A tyrosine in a loop of the target, a DUF952 domain-containing protein from Exiguobacterium, stood out at this site for its broad ring and hydrogen-bonding hydroxyl. Beside it ran a helix with a largely nonpolar face. The binder was a helical miniprotein of 88 residues. All structures and binding effects here were computed, not measured.

Target: MEPVIKIMTEAEYMIALSRGEINEPSLQSEGTIKCCTPQQIGKVVKKSYPGEAVVLVSLHVNRLGQLLHYELDEDGERYPHVYSAIPMTSVKQVQPYGSRDNGTVTYFAFERM

Starting binder: GEEEKEEKEAARMEKVLLPLFKQLSPEQVVPMVGRFIKEGAGSAKKIKQNIKNHKKLKKKHPEYKKVFKKLIKRLKKVLKEAEEEEAQ

In silico complex, binder last:
Amino acid sequence: MEPVIKIMTEAEYMIALSRGEINEPSLQSEGTIKCCTPQQIGKVVKKSYPGEAVVLVSLHVNRLGQLLHYELDEDGERYPHVYSAIPMTSVKQVQPYGSRDNGTVTYFAFERM
Amino acid sequence: GEEEKEEKEAARMEKVLLPLFKQLSPEQVVPMVGRFIKEGAGSAKKIKQNIKNHKKLKKKHPEYKKVFKKLIKRLKKVLKEAEEEEAQ
Repeated sequence: MEPVIKIMTEAEYMIALSRGEINEPSLQSEGTIKCCTPQQIGKVVKKSYPGEAVVLVSLHVNRLGQLLHYELDEDGERYPHVYSAIPMTSVKQVQPYGSRDNGTVTYFAFERM
Repeated sequence: GEEEKEEKEAARMEKVLLPLFKQLSPEQVVPMVGRFIKEGAGSAKKIKQNIKNHKKLKKKHPEYKKVFKKLIKRLKKVLKEAEEEEAQ
């Protein structure tokens, strides 16, 4: 199974951790939480998180089950979408995006698989 | 240089902390940030710099003075623990 990654700012992740789930406005407005594959990380960060410190939140795909669907985007690529809030128990691993020595010293150095 | 790097790091911390302070209580934020810095900083030296940056942000944001005070107190404890571990 291909890995599914939710990209979040450090603050978004810390809020999700405190509340027990990943939930964002798109779930209410569009019915899904858009994620990405590892190959799509760079494109999504550049487009949606320019200049922001983000973390890569890898998900237990088997725990998402029927809530996970790949949908064609305007850019011609298929992106994984989750049709519910994502409980933190479905988070497999969290790591900072980019080099951990490159200004990410403050809050994140998770190195887990 | 060094001042420029410190300013960028403090600005980055600000971008994380302000949304947390707005959405979570001090009782949620202080232990969580303390844990992340303990696990993520990698050295007592980096924890010291982190405390320095929190002190700068405290001065800049008097509306959050109380939560910054609690957080800096927690981080000083984290620093002592890191210094003891490095001494072993």

That tyrosine, target Tyr107, began against Met13 and Val16 of the binder's first helix and hydrogen-bonded to His54 of its third. Binder Pro19, Leu20, Gln23, Leu24, Met32 and Phe36 lay along the target helix, between Ala11 and Ser18. Each trial altered the parent, meaning the best design up to that point.

## Trial 1: L20F/A41T

The L20F/A41T variant was predicted to be a much weaker binder than the parent. Binder Leu20 had nestled among target Ala11, Met14 and Ile15, while Ala41, in a loop, had no lasting contact. The variant could not be placed reliably. A rigid ring may have crowded the target helix, although neither replacement was tested alone.

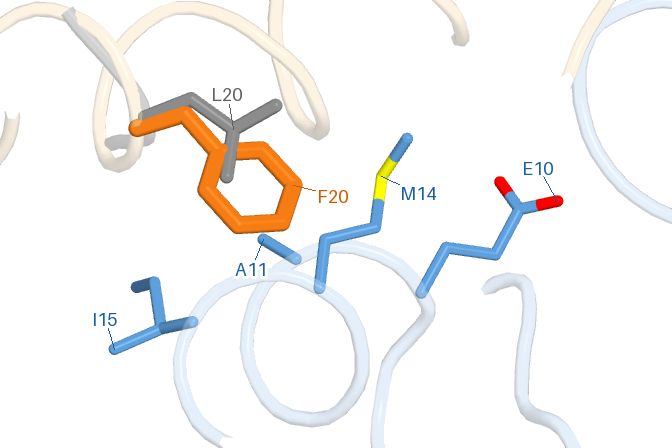
L20F laid onto the parent's pose near target Ala11, Met14 and Ile15, with the old side chain gray, the new one orange and target residues blue. Here and below, any dashes link polar atoms that lie close in one sampled model; the discussion ignores those that don't recur across predictions.

## Trial 2: R12Y/L17R/P19K

The binder with R12Y/L17R/P19K was expected to underperform the parent badly. All three sites lay in its first helix: Arg12 had grazed target Glu10, Ala53 and Asn102, Leu17 had brushed Tyr107, and Pro19 had rested on Ala11. No convincing complex emerged, perhaps because two nonpolar side chains had become long and charged.

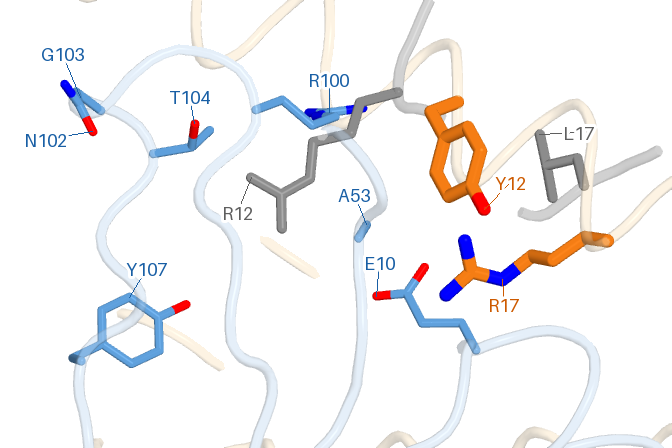
R12Y and L17R, with target residues including Glu10, Ala53 and Tyr107.

## Trial 3: P19F/L24Q

In the P19F/L24Q variant, predicted recognition of the target was poorer than in the parent. The binder docked differently. Position 19 left target Ala11 for target Leu17 and Met88, while position 24 left Ile15 and Ser18 to lie against target Tyr13 and Val94, hydrogen-bonding to the tyrosine. These contacts apparently did not make up for the original arrangement.

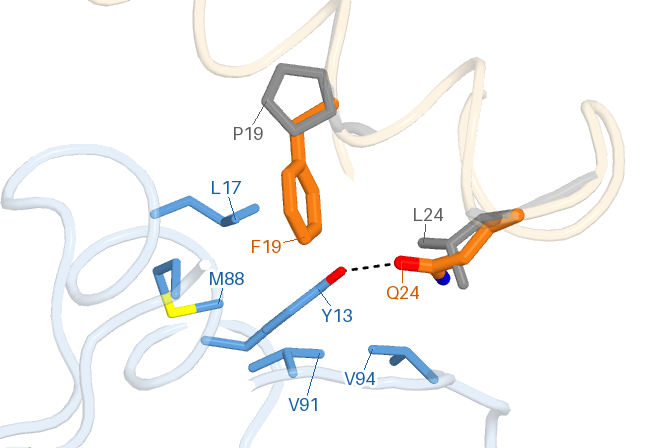
P19F and L24Q near target Tyr13, Leu17, Met88 and Val94, with the old binder laid onto the new pose.

## Trial 4: R12Y/V16M/N50S

With R12Y/V16M/N50S, the variant was computed to be by far the weaker binder. Its placement was uncertain. Binder Arg12 had been peripheral and Asn50 had no persistent partner, but Val16 had fitted among target Glu10, Ala11 and Tyr107. Methionine may have been too long there, though R12Y, shared with trial 2, was also a suspect.

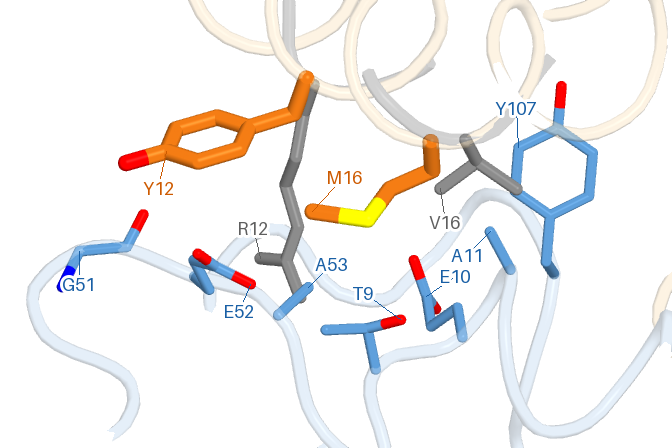
V16M and R12Y laid onto the parent's pose, near target Glu10, Ala11, Ala53 and Tyr107.

## Trial 5: Q23E/G42F

The binder with Q23E/G42F was predicted to outbind the parent. Glu23 kept the glutamine's contact with target Ile15 and added a salt bridge and a backbone hydrogen bond with Arg19. In a binder loop, Phe42 reached target Phe110, where glycine had made no regular contact. Charge pairing and aromatic packing could both have helped, and both replacements were carried forward.

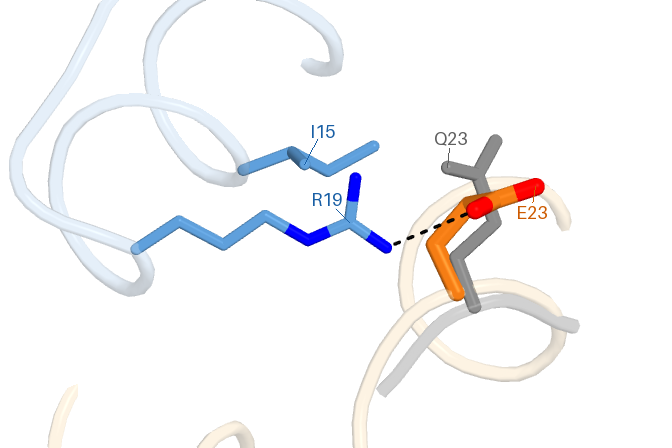
Q23E beside target Ile15 and Arg19.

## Trial 6: R12Q/F36V/A41G

In the R12Q/F36V/A41G variant, modelled recognition improved over the parent. Binder position 12 moved from target Thr104 to Ala53 and Thr106. In the second helix, Val36 held Tyr107 and Phe108 but gave up the phenylalanine's reach to target Met14 and Leu17, and Gly41 lost the alanine's contact with Arg112. Binder Leu20 also slipped off Ala11, and Glu23 lost its backbone hydrogen bond. These mostly subtractive changes did not explain the gain, but all three replacements were kept.

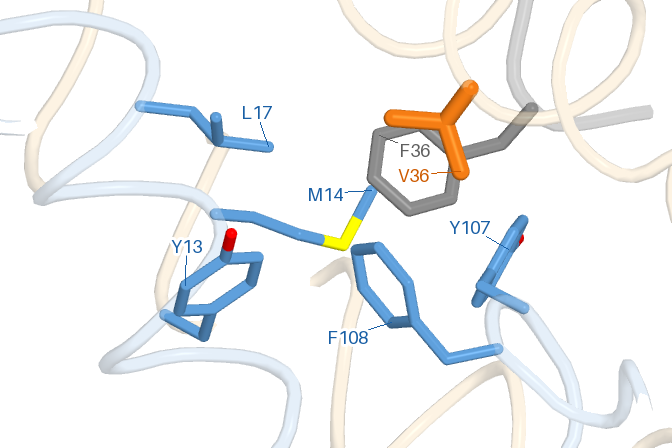
F36V with target Tyr13, Met14, Leu17, Tyr107 and Phe108.

## Trial 7: N50D

The N50D variant was expected to bind far more weakly than its parent. Asn50, in the binder's third helix, had only skimmed target Tyr107, yet exchanging its amide for a similarly sized carboxylate left no dependable binding mode. So faint a contact did not account for the result.

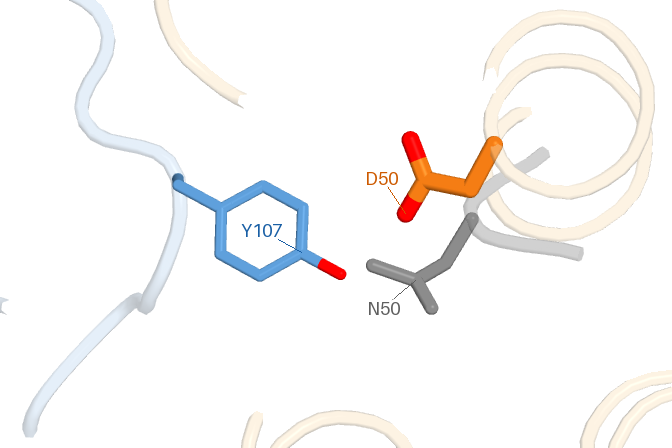
N50D near target Tyr107.

## Trial 8: V16N/H54Y

The binder with V16N/H54Y fell well short of the parent in the prediction. Both replacements touched partners of target Tyr107: Val16 had lain against it, Glu10 and Ala11, while His54 had supplied packing and a hydrogen bond. No trustworthy complex formed. Asparagine suits helices poorly, and a longer ring at 54 might have displaced that bond.

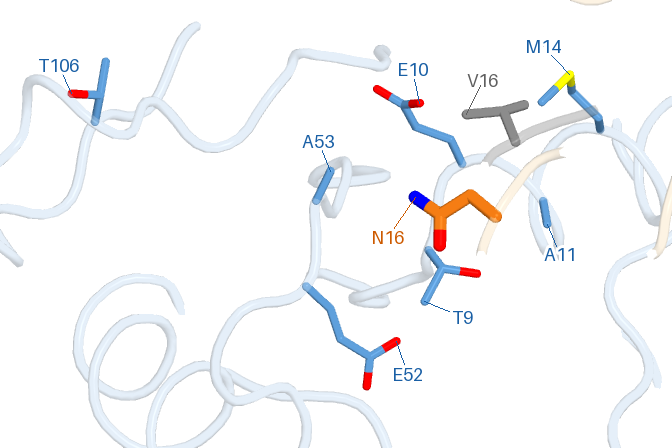
V16N with target residues including Glu10, Ala11, Met14 and Thr106.

## Trial 9: L24R

In the L24R variant, computed recognition was far poorer than in the parent. Leu24, in the loop after the binder's first helix, had covered target Ile15 and Ser18. With arginine there, the binder found no clear position, suggesting that this patch needed a nonpolar partner.

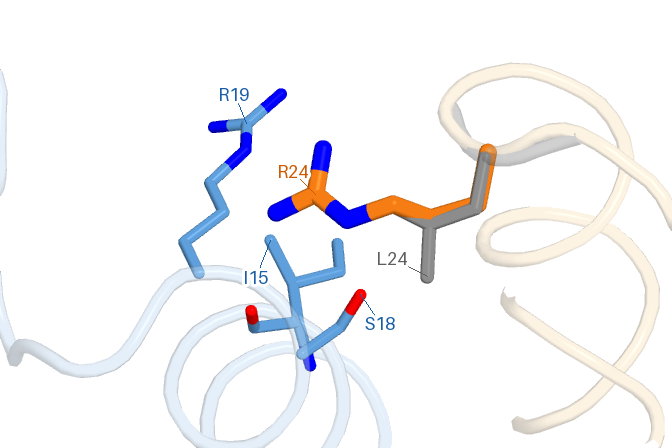
L24R laid onto the parent's pose beside target Ile15, Ser18 and Arg19.

## Trial 10: V16L/V36W

Built from the same parent, V16L/V36W was predicted to be much the weaker binder. Both binder valines had touched target Tyr107, Val16 alongside Glu10 and Ala11, and Val36 alongside Phe108. Enlarging them together left the docking unresolved. Crowding was plausible, although position 36 had earlier accommodated phenylalanine.

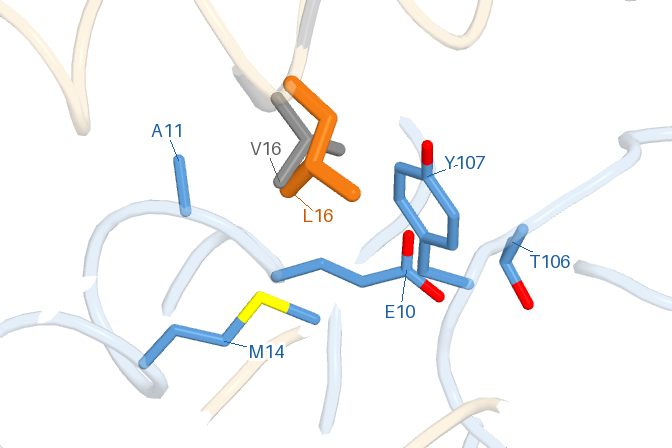
V16L near target Glu10, Ala11, Met14, Thr106 and Tyr107.

## Trial 11: V36W/I37V

The binder with V36W/I37V was modelled as underperforming the parent by a wide margin. Its Val36 had met target Tyr107 and Phe108, and Ile37 had also leaned on Tyr107. Again there was no credible complex. Tryptophan's second appearance raised suspicion of its bulk, but trimming Ile37 could have loosened the packing too.

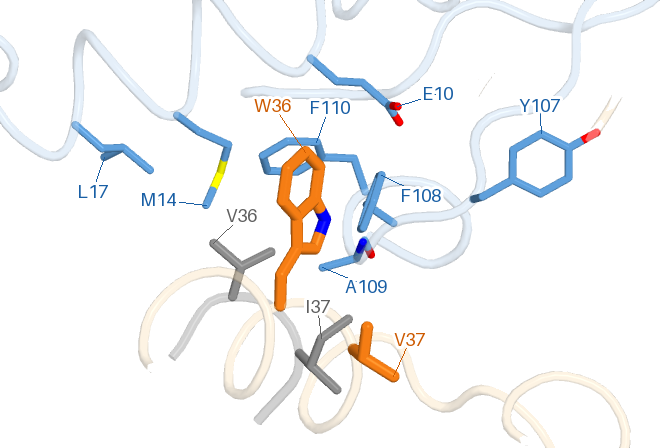
V36W and I37V with target residues including Met14, Tyr107 and Phe108.

## Trial 12: V16T

In the V16T variant, predicted recognition of the target was better than in the parent. Threonine has valine's branched shape, with a hydroxyl replacing one methyl. It preserved the packing against target Glu10, Ala11 and Tyr107 and added a hydrogen bond to Glu10. Elsewhere, binder Lys15 gained a salt bridge to target Glu52, Leu20 regained Ala11, and Phe42 picked up Phe108. Satisfying a polar neighbour without adding bulk was the likely benefit, and V16T joined the parent.

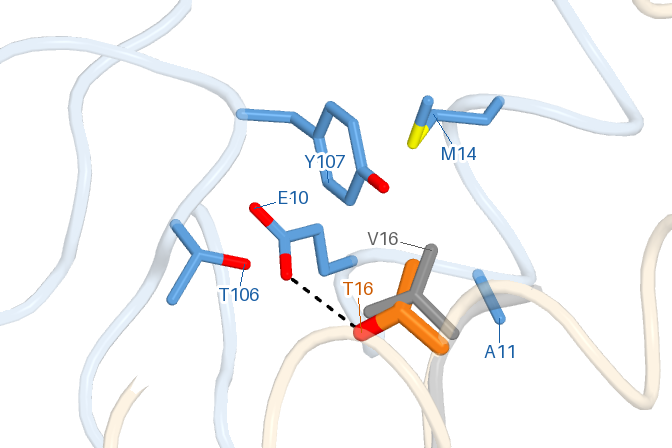
V16T among target Glu10, Ala11, Met14, Thr106 and Tyr107.

## Trial 13: E23N

The E23N variant came out as a weaker predicted binder than the parent. Like the glutamate, binder Asn23 touched target Ile15 and made a backbone hydrogen bond with Arg19, but the shorter, neutral side chain formed no salt bridge. This suggested that the charge pair was useful, and that it had contributed in trial 5.

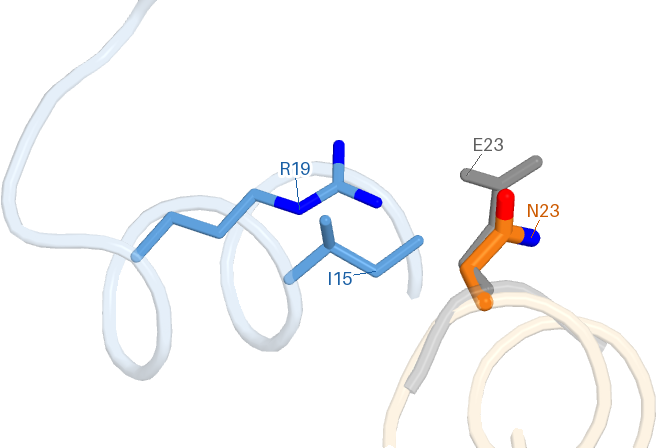
E23N beside target Ile15 and Arg19.

## Trial 14: Q12L/M13L/T16N

The binder with Q12L/M13L/T16N was expected to trail far behind the parent. Its Gln12 had contacted target Ala53 and Thr106, Met13 had spanned Thr106 and Tyr107, and Thr16 had hydrogen-bonded to Glu10. The variant had no well-defined placement. Asparagine can also donate a hydrogen bond, so shape may have mattered at 16, though the two leucines confounded that reading.

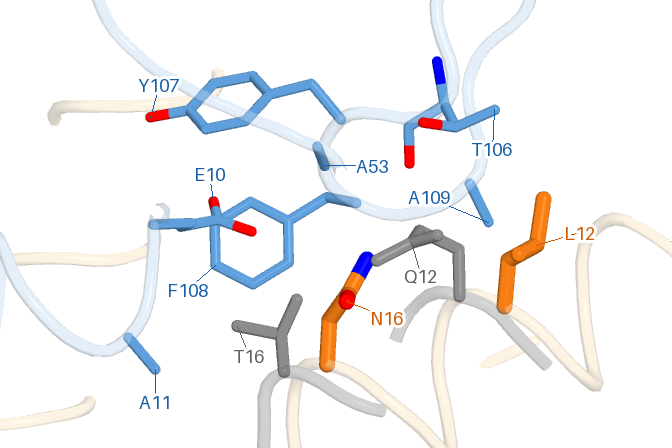
T16N and Q12L with target residues including Glu10, Ala53, Thr106 and Tyr107.

## Trial 15: M32S/H54I

In the M32S/H54I variant, modelled recognition dropped sharply from the parent's. Binder Met32 had lain against target Met14, and His54 had hydrogen-bonded to Tyr107. Serine offers little nonpolar surface and isoleucine's side chain cannot hydrogen-bond, so either change might explain why no reliable complex was found.

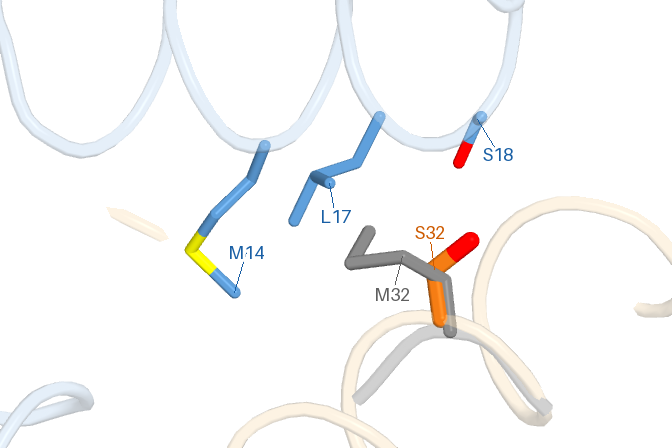
M32S laid onto the parent's pose near target Met14, Leu17 and Ser18.

## Trial 16: V33H/V36I

The V33H/V36I variant was computed to bind much less well than the parent. Both valines, in the binder's second helix, had abutted target Tyr107, with Val36 also meeting Phe108. The variant's position was indeterminate. Isoleucine adds only one carbon, so the polar ring at 33 seemed the likelier disturbance, though it was not isolated.

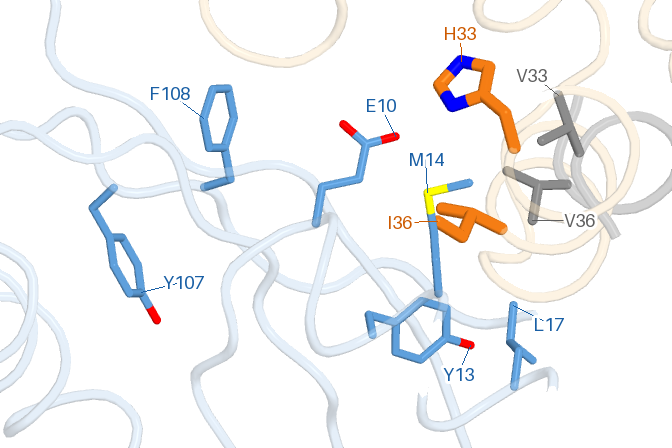
V36I and V33H with target residues including Met14, Tyr107 and Phe108.

## Trial 17: T16R/L20F

The binder with T16R/L20F was predicted to underperform the parent severely. Its Thr16 had fitted among target Glu10, Ala11 and Tyr107, and Leu20 among Ala11, Met14 and Ile15. Arginine could in principle pair with Glu10, but no convincing arrangement appeared. Two larger side chains a turn apart may have held the helices off each other.

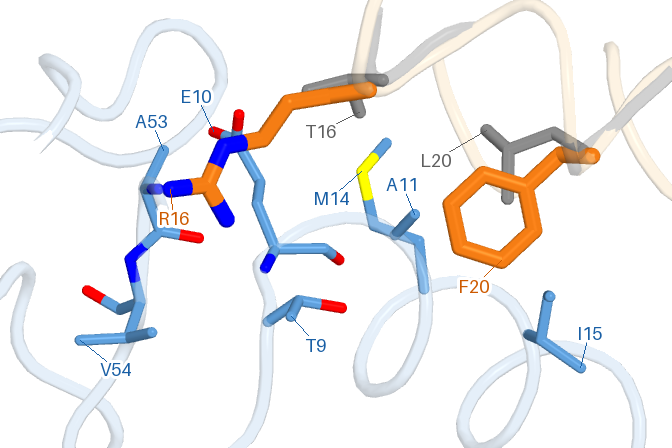
T16R and L20F laid onto the parent's pose near target Glu10, Ala11, Met14 and Ile15.

## Trial 18: L24D

In the L24D variant, expected recognition was far below the parent's. Aspartate removed binder Leu24's nonpolar cover for target Ile15 and Ser18, and the model settled on no clear complex despite nearby Arg19. With both charges faring badly here, lost hydrophobic packing was the simplest inference.

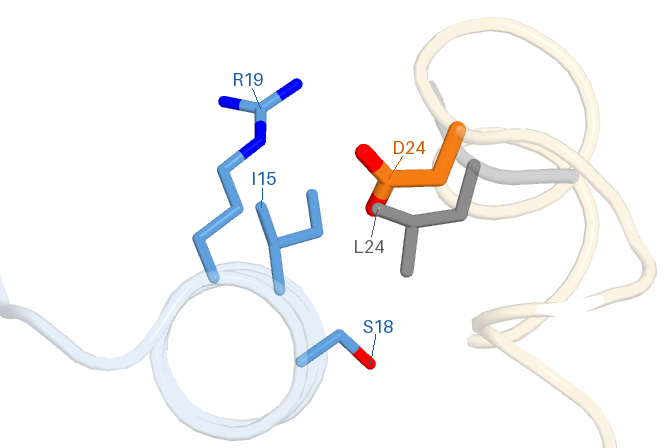
L24D laid onto the parent's pose beside target Ile15, Ser18 and Arg19.

## What the target wanted

The best design came from trial 12 and carried R12Q/V16T/Q23E/F36V/A41G/G42F. It was predicted to bind far better than the start, with a confidently modelled interface.

Final binder: GEEEKEEKEAAQMEKTLLPLFKELSPEQVVPMVGRVIKEGGFSAKKIKQNIKNHKKLKKKHPEYKKVFKKLIKRLKKVLKEAEEEEAQ

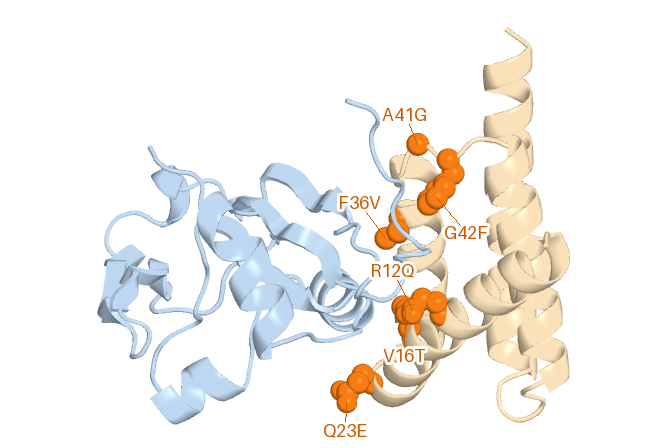
The final complex, with the target pale blue, the binder pale orange and side chains that differ from the start as orange spheres.

The predictions favored enclosing target Tyr107 with nonpolar side chains at binder positions 13, 17, 33, 36 and 37, plus Phe42, which also reached Phe108 and Ala109, and a hydrogen bond from His54. Along the target helix, they favored leucines at 20 and 24 over Ile15, with Met32 against Met14. Many of these preferences rested on contacts or combined replacements.

Single replacements gave the firmest guidance: a small, branched hydroxyl side chain at binder position 16 for target Glu10, glutamate at 23 for target Arg19, and leucine at 24. The predictions argued against either charge at 24, aspartate at 50 and asparagine at 23. Less certainly, they disfavored longer side chains or asparagine at 16, phenylalanine at 20, tryptophan at 36 and replacing His54.